# Editing a minibinder against a pyridoxamine 5'-phosphate oxidase domain protein

The target is a pyridoxamine 5'-phosphate oxidase N-terminal domain-containing protein from Actinomycetes.

Target sequence: MLEISQANVDFFAEVMPIVIGTKRRNGVVKMDPVWYKYRDGHFWLNTFRGARWLEHLERDQQASLLLIDPKDMTRTVHIEARLVGTTTEGAQEHLSELDERYQMGAHEHLEDQVRVKVQLEPLNVRSTLDWLAENAGKWNTSADQ

Starting binder sequence: SLMERMVKQLILALFGGAPEETIMKMLDDMKEAAKYNKIQSDFAYELEEKYKSGELQRILVDQ

The predicted pose of the binder on its target:
């Protein structure tokens, strides 16, 4: 199990979209902004059956994830992840949780759309967050102000 | 703080691929701003050393 620092875990509680990168058959990467929740060491995304990035992901189980804080763009997190699995069970409830978290209004649904929860396990996390936290004392000195 | 803003501007310039001349000027400004504070001054020189060696870019950009 990958150990993720508290600075990164705290950052996942902040609301922003995550970019997911998946590979097409020809090897070209497709990038999509999506909503997520981090829970129990995993990234939980929501989409619909037939979504193109889900098809790519189901083929090779590989995803790249990127977070950038729009209020402070030096705060970035890069994640390599693998697909653990997908399920329709509880997917509508999960979507409702995301609607609440992101407060961007209810998504228009979706007559014959089947919602799918997507579980991703992080394999590697690289970020500026630990560096920023580790070095903050070097610019926030009590002697300067 | 002023130094915090300068560090974050430097990071953003690195993300954007700013030319060496621009980065070195930013580092010079940081050293001037930090000259009466030993901790901040040591940090500004450390950042310059790591930029020149490529280590700063590897830590913050090219991980």
């Amino acid at each position: 199990m990958l150990e993720i620092s508290q600075a990164n875990v705290d950052f996942f509680a902040e609301v922003m979209p995550i970019v997911i990168g998946t590979k097409r058959r020809n090897g070209v990467v497709k990038m999509d902004p999506v909503w997520y929740k981090y829970r129990d060491g995993h990234f939980w995304l929501n989409t619909f059956r037939g979504a193109r990035w889900l098809e790519h992901l189901e083929r090779d189980q590989q995803a790249s994830l990127l977070l950038i804080d729009p209020k402070d763009m030096t705060r970035t997190v890069h994640i390599e992840a693998r697909l653990v699995g997908t399920t329709t069970e509880g997917a509508q409830e999960h979507l409702s949780e995301l609607d609440e978290r992101y407060q961007m209004g209810a998504h228009e649904h979706l007559e014959d759309q089947v919602r799918v929860k997507v579980q991703l396990e992080p394999l590697n996390v690289r970020s500026t967050l630990d560096w920023l936290a580790e070095n903050a004392g070097k610019w926030n000195t009590s002697a300067d102000q | 703080s002023l130094m915090e803003r300068m560090v974050k501007q430097l990071i953003l310039a690195l993300f954007g691929g700013a030319p060496e001349e621009t980065i070195m000027k930013m580092l010079d400004d940081m050293k001037e701003a930090a000259k009466y504070n030993k901790i901040q001054s040591d940090f500004a020189y450390e950042l310059e050393e790591k930029y020149k060696s490529g280590e700063l870019q590897r830590i913050l950009v090219d991980q």

Every structure and outcome here is a computed prediction, and none has been tested by experiment.

## F15V/F43Q

Does F15V/F43Q weaken or strengthen binding to the target?

Result: It weakens predicted binding, and the starting design remains the incumbent. Binder F15, in helix 1, rests against target T74, T76 and T128, while F43, in helix 3, nestles among target W131, N135, K138 and W139. The mutant cannot be placed reliably on the target. Trading both rings for smaller side chains plausibly removes important packing, though neither edit can be blamed alone.

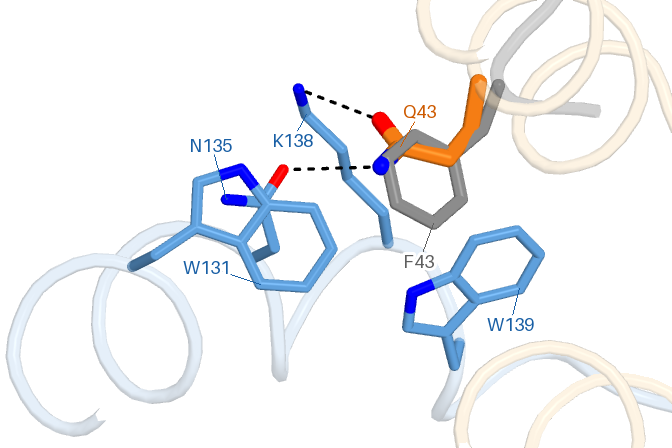
F43Q is shown with the old side chain in gray, the new one in orange, and target W131, N135, K138 and W139 in blue. Dashes in these pictures mark polar contacts in a single prediction; a bond that most other predictions lack is treated as absent in the text.

## S1Q/M26L

How does S1Q/M26L change affinity for the target?

Result: Predicted affinity is about unchanged, so the edits are not kept. At the binder's N-terminus, S1 hydrogen-bonds to the backbone of target W139, whereas Q1 only grazes target T141. Binder position 26, in helix 2, makes no lasting contact with either side chain. The terminal hydrogen bond seems dispensable.

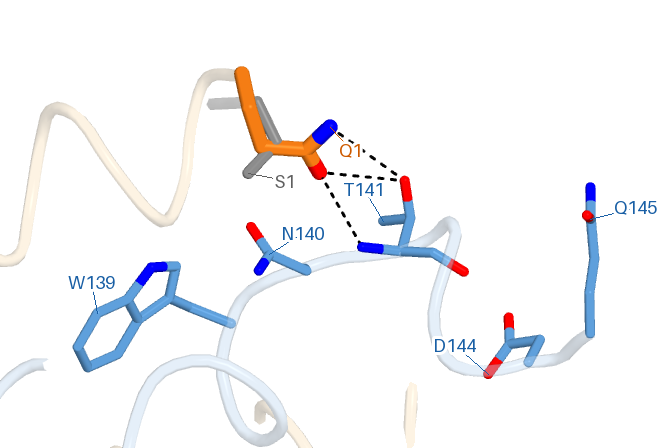
S1Q is shown beside target W139, N140 and T141.

## K8H/I11N

Judge the K8H/I11N mutant: does binding to the target drop?

Result: Yes, modelled binding drops, and the incumbent stays. In binder helix 1, K8 forms a salt bridge with target D72, and both K8 and I11 lie against target T74. The mutant has no dependable bound arrangement. Histidine is shorter than lysine and mostly uncharged, and asparagine is polar, so the salt bridge and the nonpolar packing may both suffer.

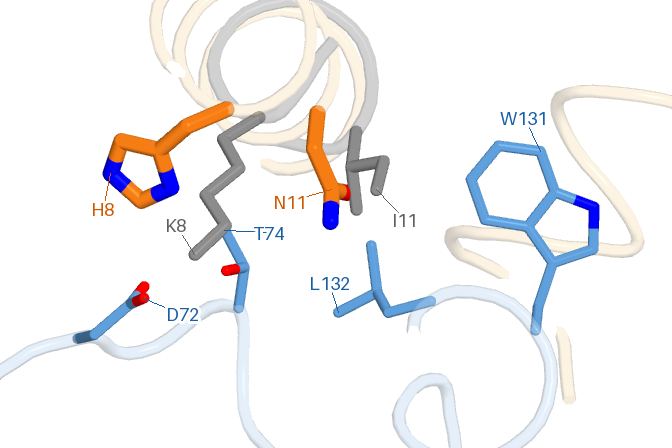
K8H/I11N is shown with target D72, T74, W131 and L132.

## Y36D/Q63Y

How would Y36D/Q63Y change the interaction with the target?

Result: It is predicted to strengthen it greatly, and this mutant becomes the incumbent. Binder loop position 36 has no stable target contact before or after. At the binder's C-terminus, Q63 leans on target R126, while Y63 settles on no partner in this structure. The contacts do not explain the gain.

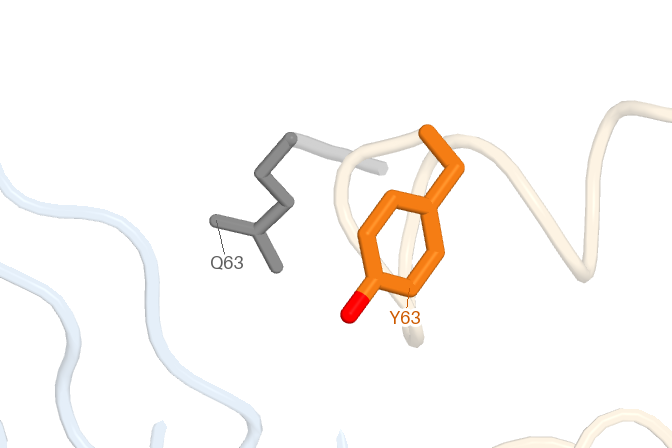
Q63Y is shown with the old binder laid onto the new pose and no target residue near enough to draw.

## I39G/Q40M

Does I39G/Q40M weaken or strengthen binding?

Result: It weakens computed binding and is set aside. In binder helix 3, I39 sits against target K138 and T141, contacts that glycine gives up. Binder M40 touches target W139 but lacks the hydrogen bond that Q40 makes to its backbone. The bond from binder N37 to target T141 also goes. Lost contacts may explain the decline, and glycine may loosen the helix as well.

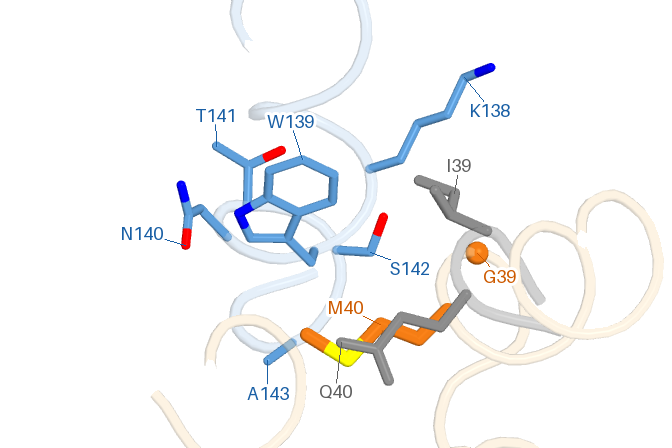
I39G/Q40M is shown with target K138, W139, N140 and T141.

## L60R/D62T

How does L60R/D62T change affinity?

Result: It lowers predicted affinity sharply, so the incumbent stands. Binder L60, in helix 4, rests on target W131. R60 instead hydrogen-bonds to target H78 and lies along R126 and S127. In the binder's tail, T62 meets target R126 more fully than D62 does, V61 pairs with the backbone of target S127, and Y63 bonds to target S5.

Meanwhile, binder V7 loses target W131, and binder F15 loses target T74 and T76. The new polar contacts apparently cannot repay the lost nonpolar packing.

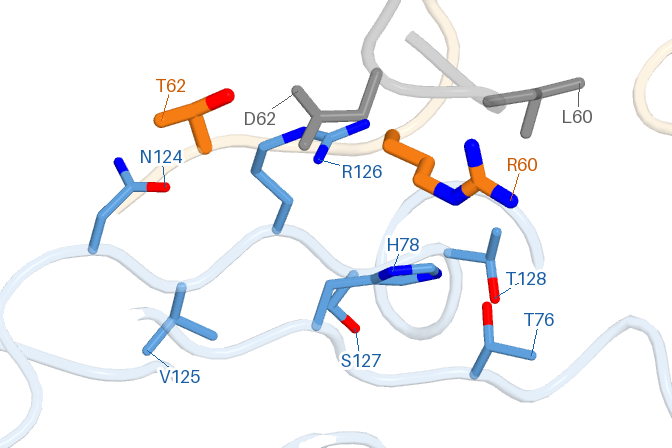
L60R/D62T is shown with target T76, H78, R126, S127 and T128.

## E21K/Y63Q

Judge the E21K/Y63Q mutant: does binding drop?

Result: Yes, predicted binding drops steeply, and neither edit is kept. Binder position 21, in helix 2, holds no target contact either way. The restored Q63 touches target R126 and makes hydrogen bonds to R126 and the S127 backbone, while binder N37 loses its bond to target T141. These contacts hardly explain so large a fall. Together with Y36D/Q63Y, the outcome suggests that tyrosine is preferable at 63, although the charge reversal at 21 could also contribute.

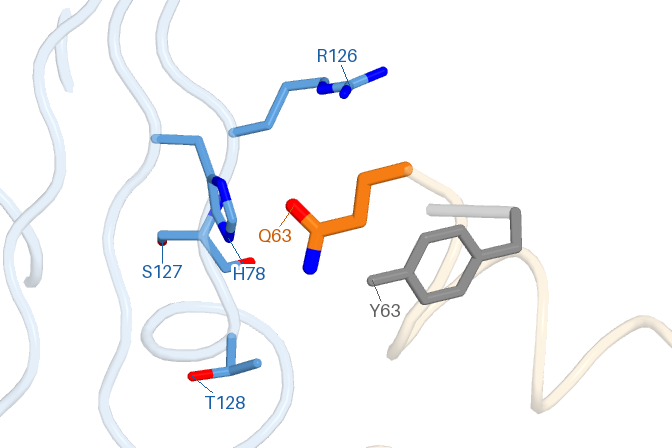
Y63Q is shown near target H78, R126, S127 and T128, with the old binder laid onto the new pose.

## F15M/I39E

How would F15M/I39E change the interaction?

Result: It is expected to weaken it, and the incumbent remains. Binder M15 keeps target T74 but loses T76 and T128, which the phenylalanine ring reaches. Binder E39 merely brushes target G137 and K138, forming no salt bridge with the lysine, and binder N37 again lets go of target T141. Thinner packing at either edited position could be responsible.

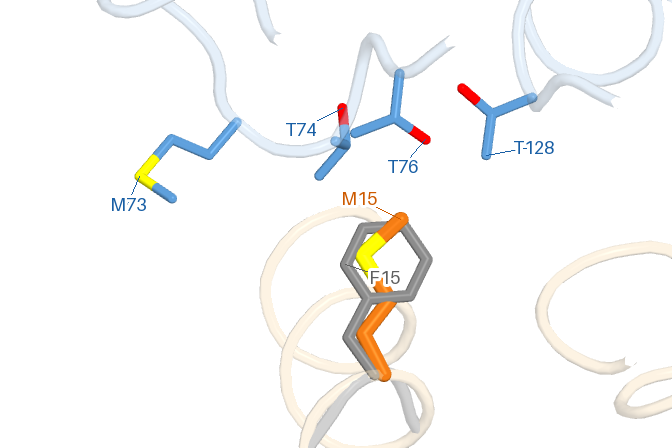
F15M is shown with target M73, T74, T76 and T128.

## F43Y/L56Q

Does F43Y/L56Q weaken or strengthen binding?

Result: It greatly weakens modelled binding and is discarded. Binder F43 and L56, the latter in helix 4, both press against target W131, and the mutant yields no trustworthy complex. Tyrosine adds a hydroxyl and glutamine brings an amide. Either polar group could be costly to bury against this tryptophan-rich surface.

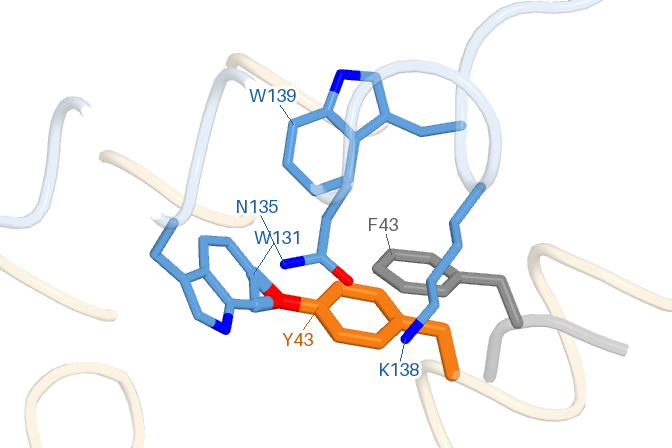
F43Y is shown among target W131, N135, K138 and W139.

## F15L/F43K

How does F15L/F43K change affinity?

Result: Predicted affinity is much lower, so the incumbent is retained. The mutant's position on the target is uncertain, leaving its contacts unknown. Lysine at binder position 43 would bring a charge to where a ring meets target W131 and W139. Leucine at 15 stays nonpolar but may not reach as far across the target's threonines.

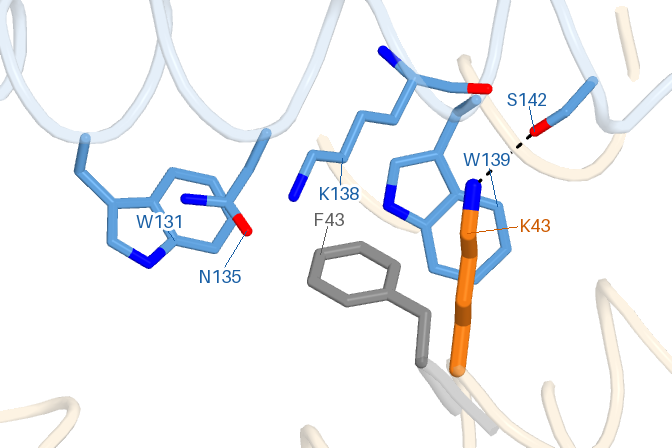
F43K is shown with target W131, N135, K138, W139 and S142.

## M3W/F43V

Judge the M3W/F43V mutant: does binding drop?

Result: Yes, computed binding drops heavily, and the edits are left behind. Binder M3, in helix 1, shares target W139 with binder F43. Again, no reliable bound structure emerges. Valine may be too short to fill the space that phenylalanine occupies, and a bulky tryptophan at position 3 may crowd the same patch.

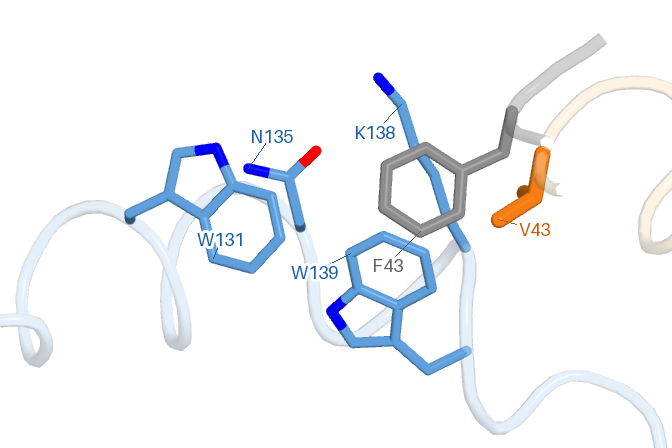
F43V is shown against target W131, N135, K138 and W139.

## E4H/I39Y

How would E4H/I39Y change the interaction?

Result: It would weaken it, by prediction, and the incumbent holds. In binder helix 1, H4 keeps the contact that E4 has with target W139 and adds a hydrogen bond to it. Binder Y39 retains target K138 but loses T141, which also loses its bond to binder N37. Binder L60 gains target T128. The larger ring may fit position 39 less well than isoleucine, outweighing these additions.

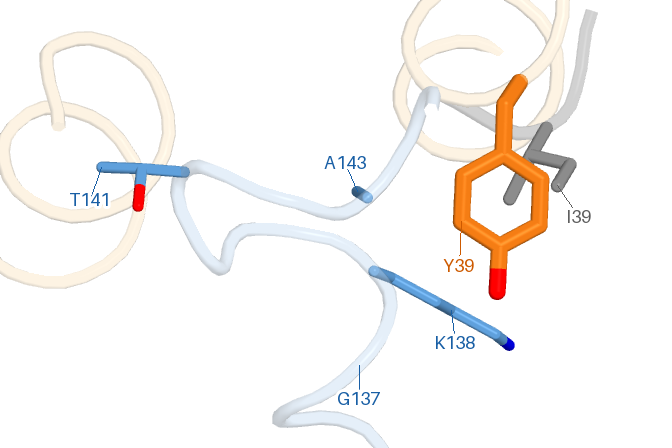
I39Y is shown with target G137, K138, T141 and A143.

## R58Q/D62N

Does R58Q/D62N weaken or strengthen binding?

Result: It weakens predicted binding and is not carried forward. Binder R58, in helix 4, and D62, in the tail, only skim target R126, and their neutral replacements make no persistent contact. Such light contacts explain little, though D62N may remove an attraction to the positive charge of target R126.

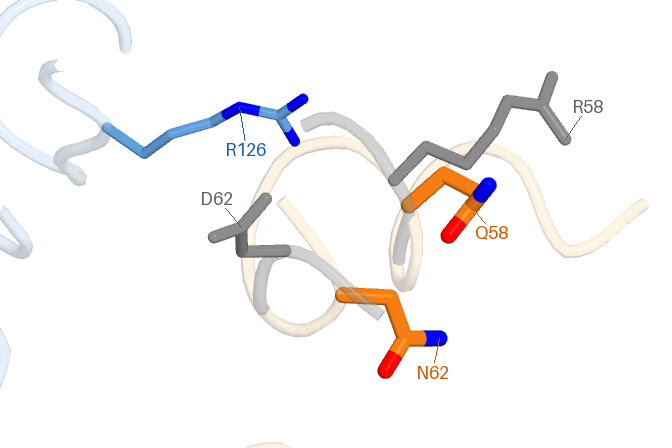
R58Q/D62N is shown beside target R126.

## F15R/S53N

How does F15R/S53N change affinity?

Result: It raises predicted affinity, and this mutant becomes the incumbent. Binder R15 gives up the ring's contact with target T76 but still lies against T74, and it hydrogen-bonds to the T74 backbone and to T128. Binder L60 and Y63 also gain contact with target T128.

Arginine's long stem and hydrogen-donating tip plausibly suit a patch of threonines, which offer both methyl and hydroxyl groups. Binder position 53, in helix 3, has no stable contact before or after, but the effects of the two edits are not separated.

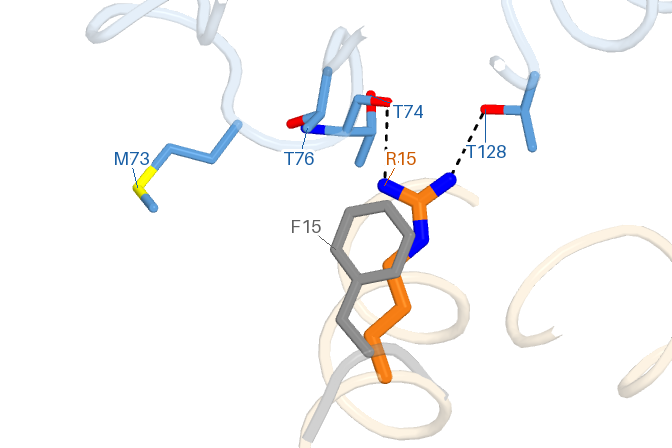
F15R is shown with target M73, T74, T76 and T128.

## E4A/I39M

Judge the E4A/I39M mutant: does binding drop?

Result: Yes, modelled binding drops, so the incumbent stays. Binder A4 still touches target W139, and binder M39, like the incumbent's I39, meets target K138. With the partners unchanged, the contacts give no clear reason. Alanine's smaller surface or methionine's greater flexibility might make the fit looser.

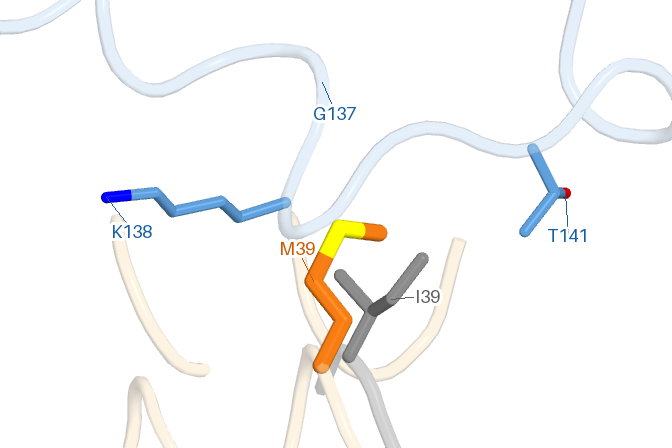
I39M is shown with target G137, K138 and T141.

## E4R/L12P

How would E4R/L12P change the interaction?

Result: It is predicted to weaken it severely, and the edits are rejected. Binder R4 stays against target W139. In helix 1, binder L12 covers target M73 and T74, but P12 reaches only T74. Binder K8 gains a hydrogen bond to target T74, while binder R15 loses its packing there. Proline lacks the backbone NH that a helix needs, so it may distort this stretch and shift its neighbours.

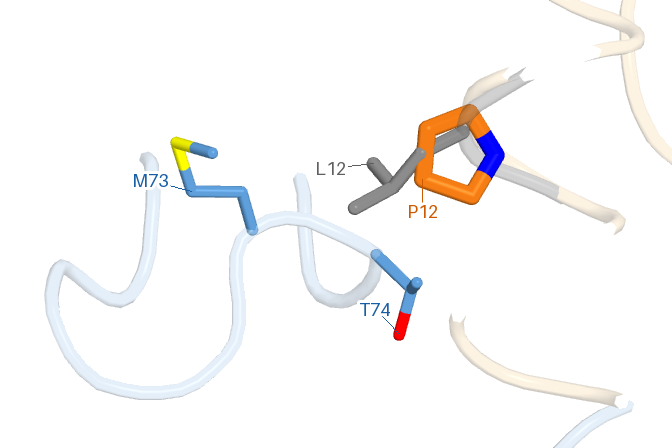
L12P is shown beside target M73 and T74.

## Y36D/Q63Y with F15R/S53N

The best design overall carries F15R/Y36D/S53N/Q63Y and is predicted to bind far better than the starting binder, with a confidently modelled interface.

Final binder sequence: SLMERMVKQLILALRGGAPEETIMKMLDDMKEAAKDNKIQSDFAYELEEKYKNGELQRILVDY

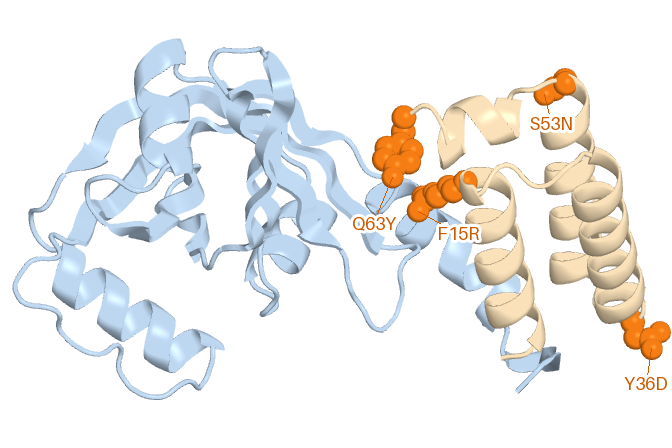
The whole final complex is shown with the target in pale blue, the binder in pale orange, and the side chains that differ from the start as orange spheres.

## What this target wants from a binder

The predictions favor nonpolar side chains around target W131 and W139. Binder F43 touches both, M3 and V7 cover W139, and L47, I59 and L60 cover W131. Every mutant that replaces F43 fares worse, even with tyrosine, although each also carries another edit. Nearby, target K138 packs against binder I39, where no mutant improves on isoleucine, and forms a salt bridge with binder E46.

Along the target's D72 to T74 loop, the predictions favor an intact binder helix 1, with positive K8 facing D72 and nonpolar I11 and L12 against T74. Binder position 15 appears to need reach as far as target T128, and the best design supplies it with a hydrogen-bonding arginine.

In the binder's tail, the favored residues are D62 and Y63. Although Y63 shows no settled contact when introduced, in the final complex it lies against target H78, R126, S127 and T128 and hydrogen-bonds to H78. Both tail residues make backbone hydrogen bonds to target R126. Binder D36 and N53 arrive with the improvements but have no evident interface role.

The predictions disfavor mutants that put polar or charged groups at binder positions 43, 56 or 60, place glycine or proline in the contacting helices, or remove the charges at 8 or 62. They also weigh against adding hydrogen bonds at the expense of packing around the target's tryptophans.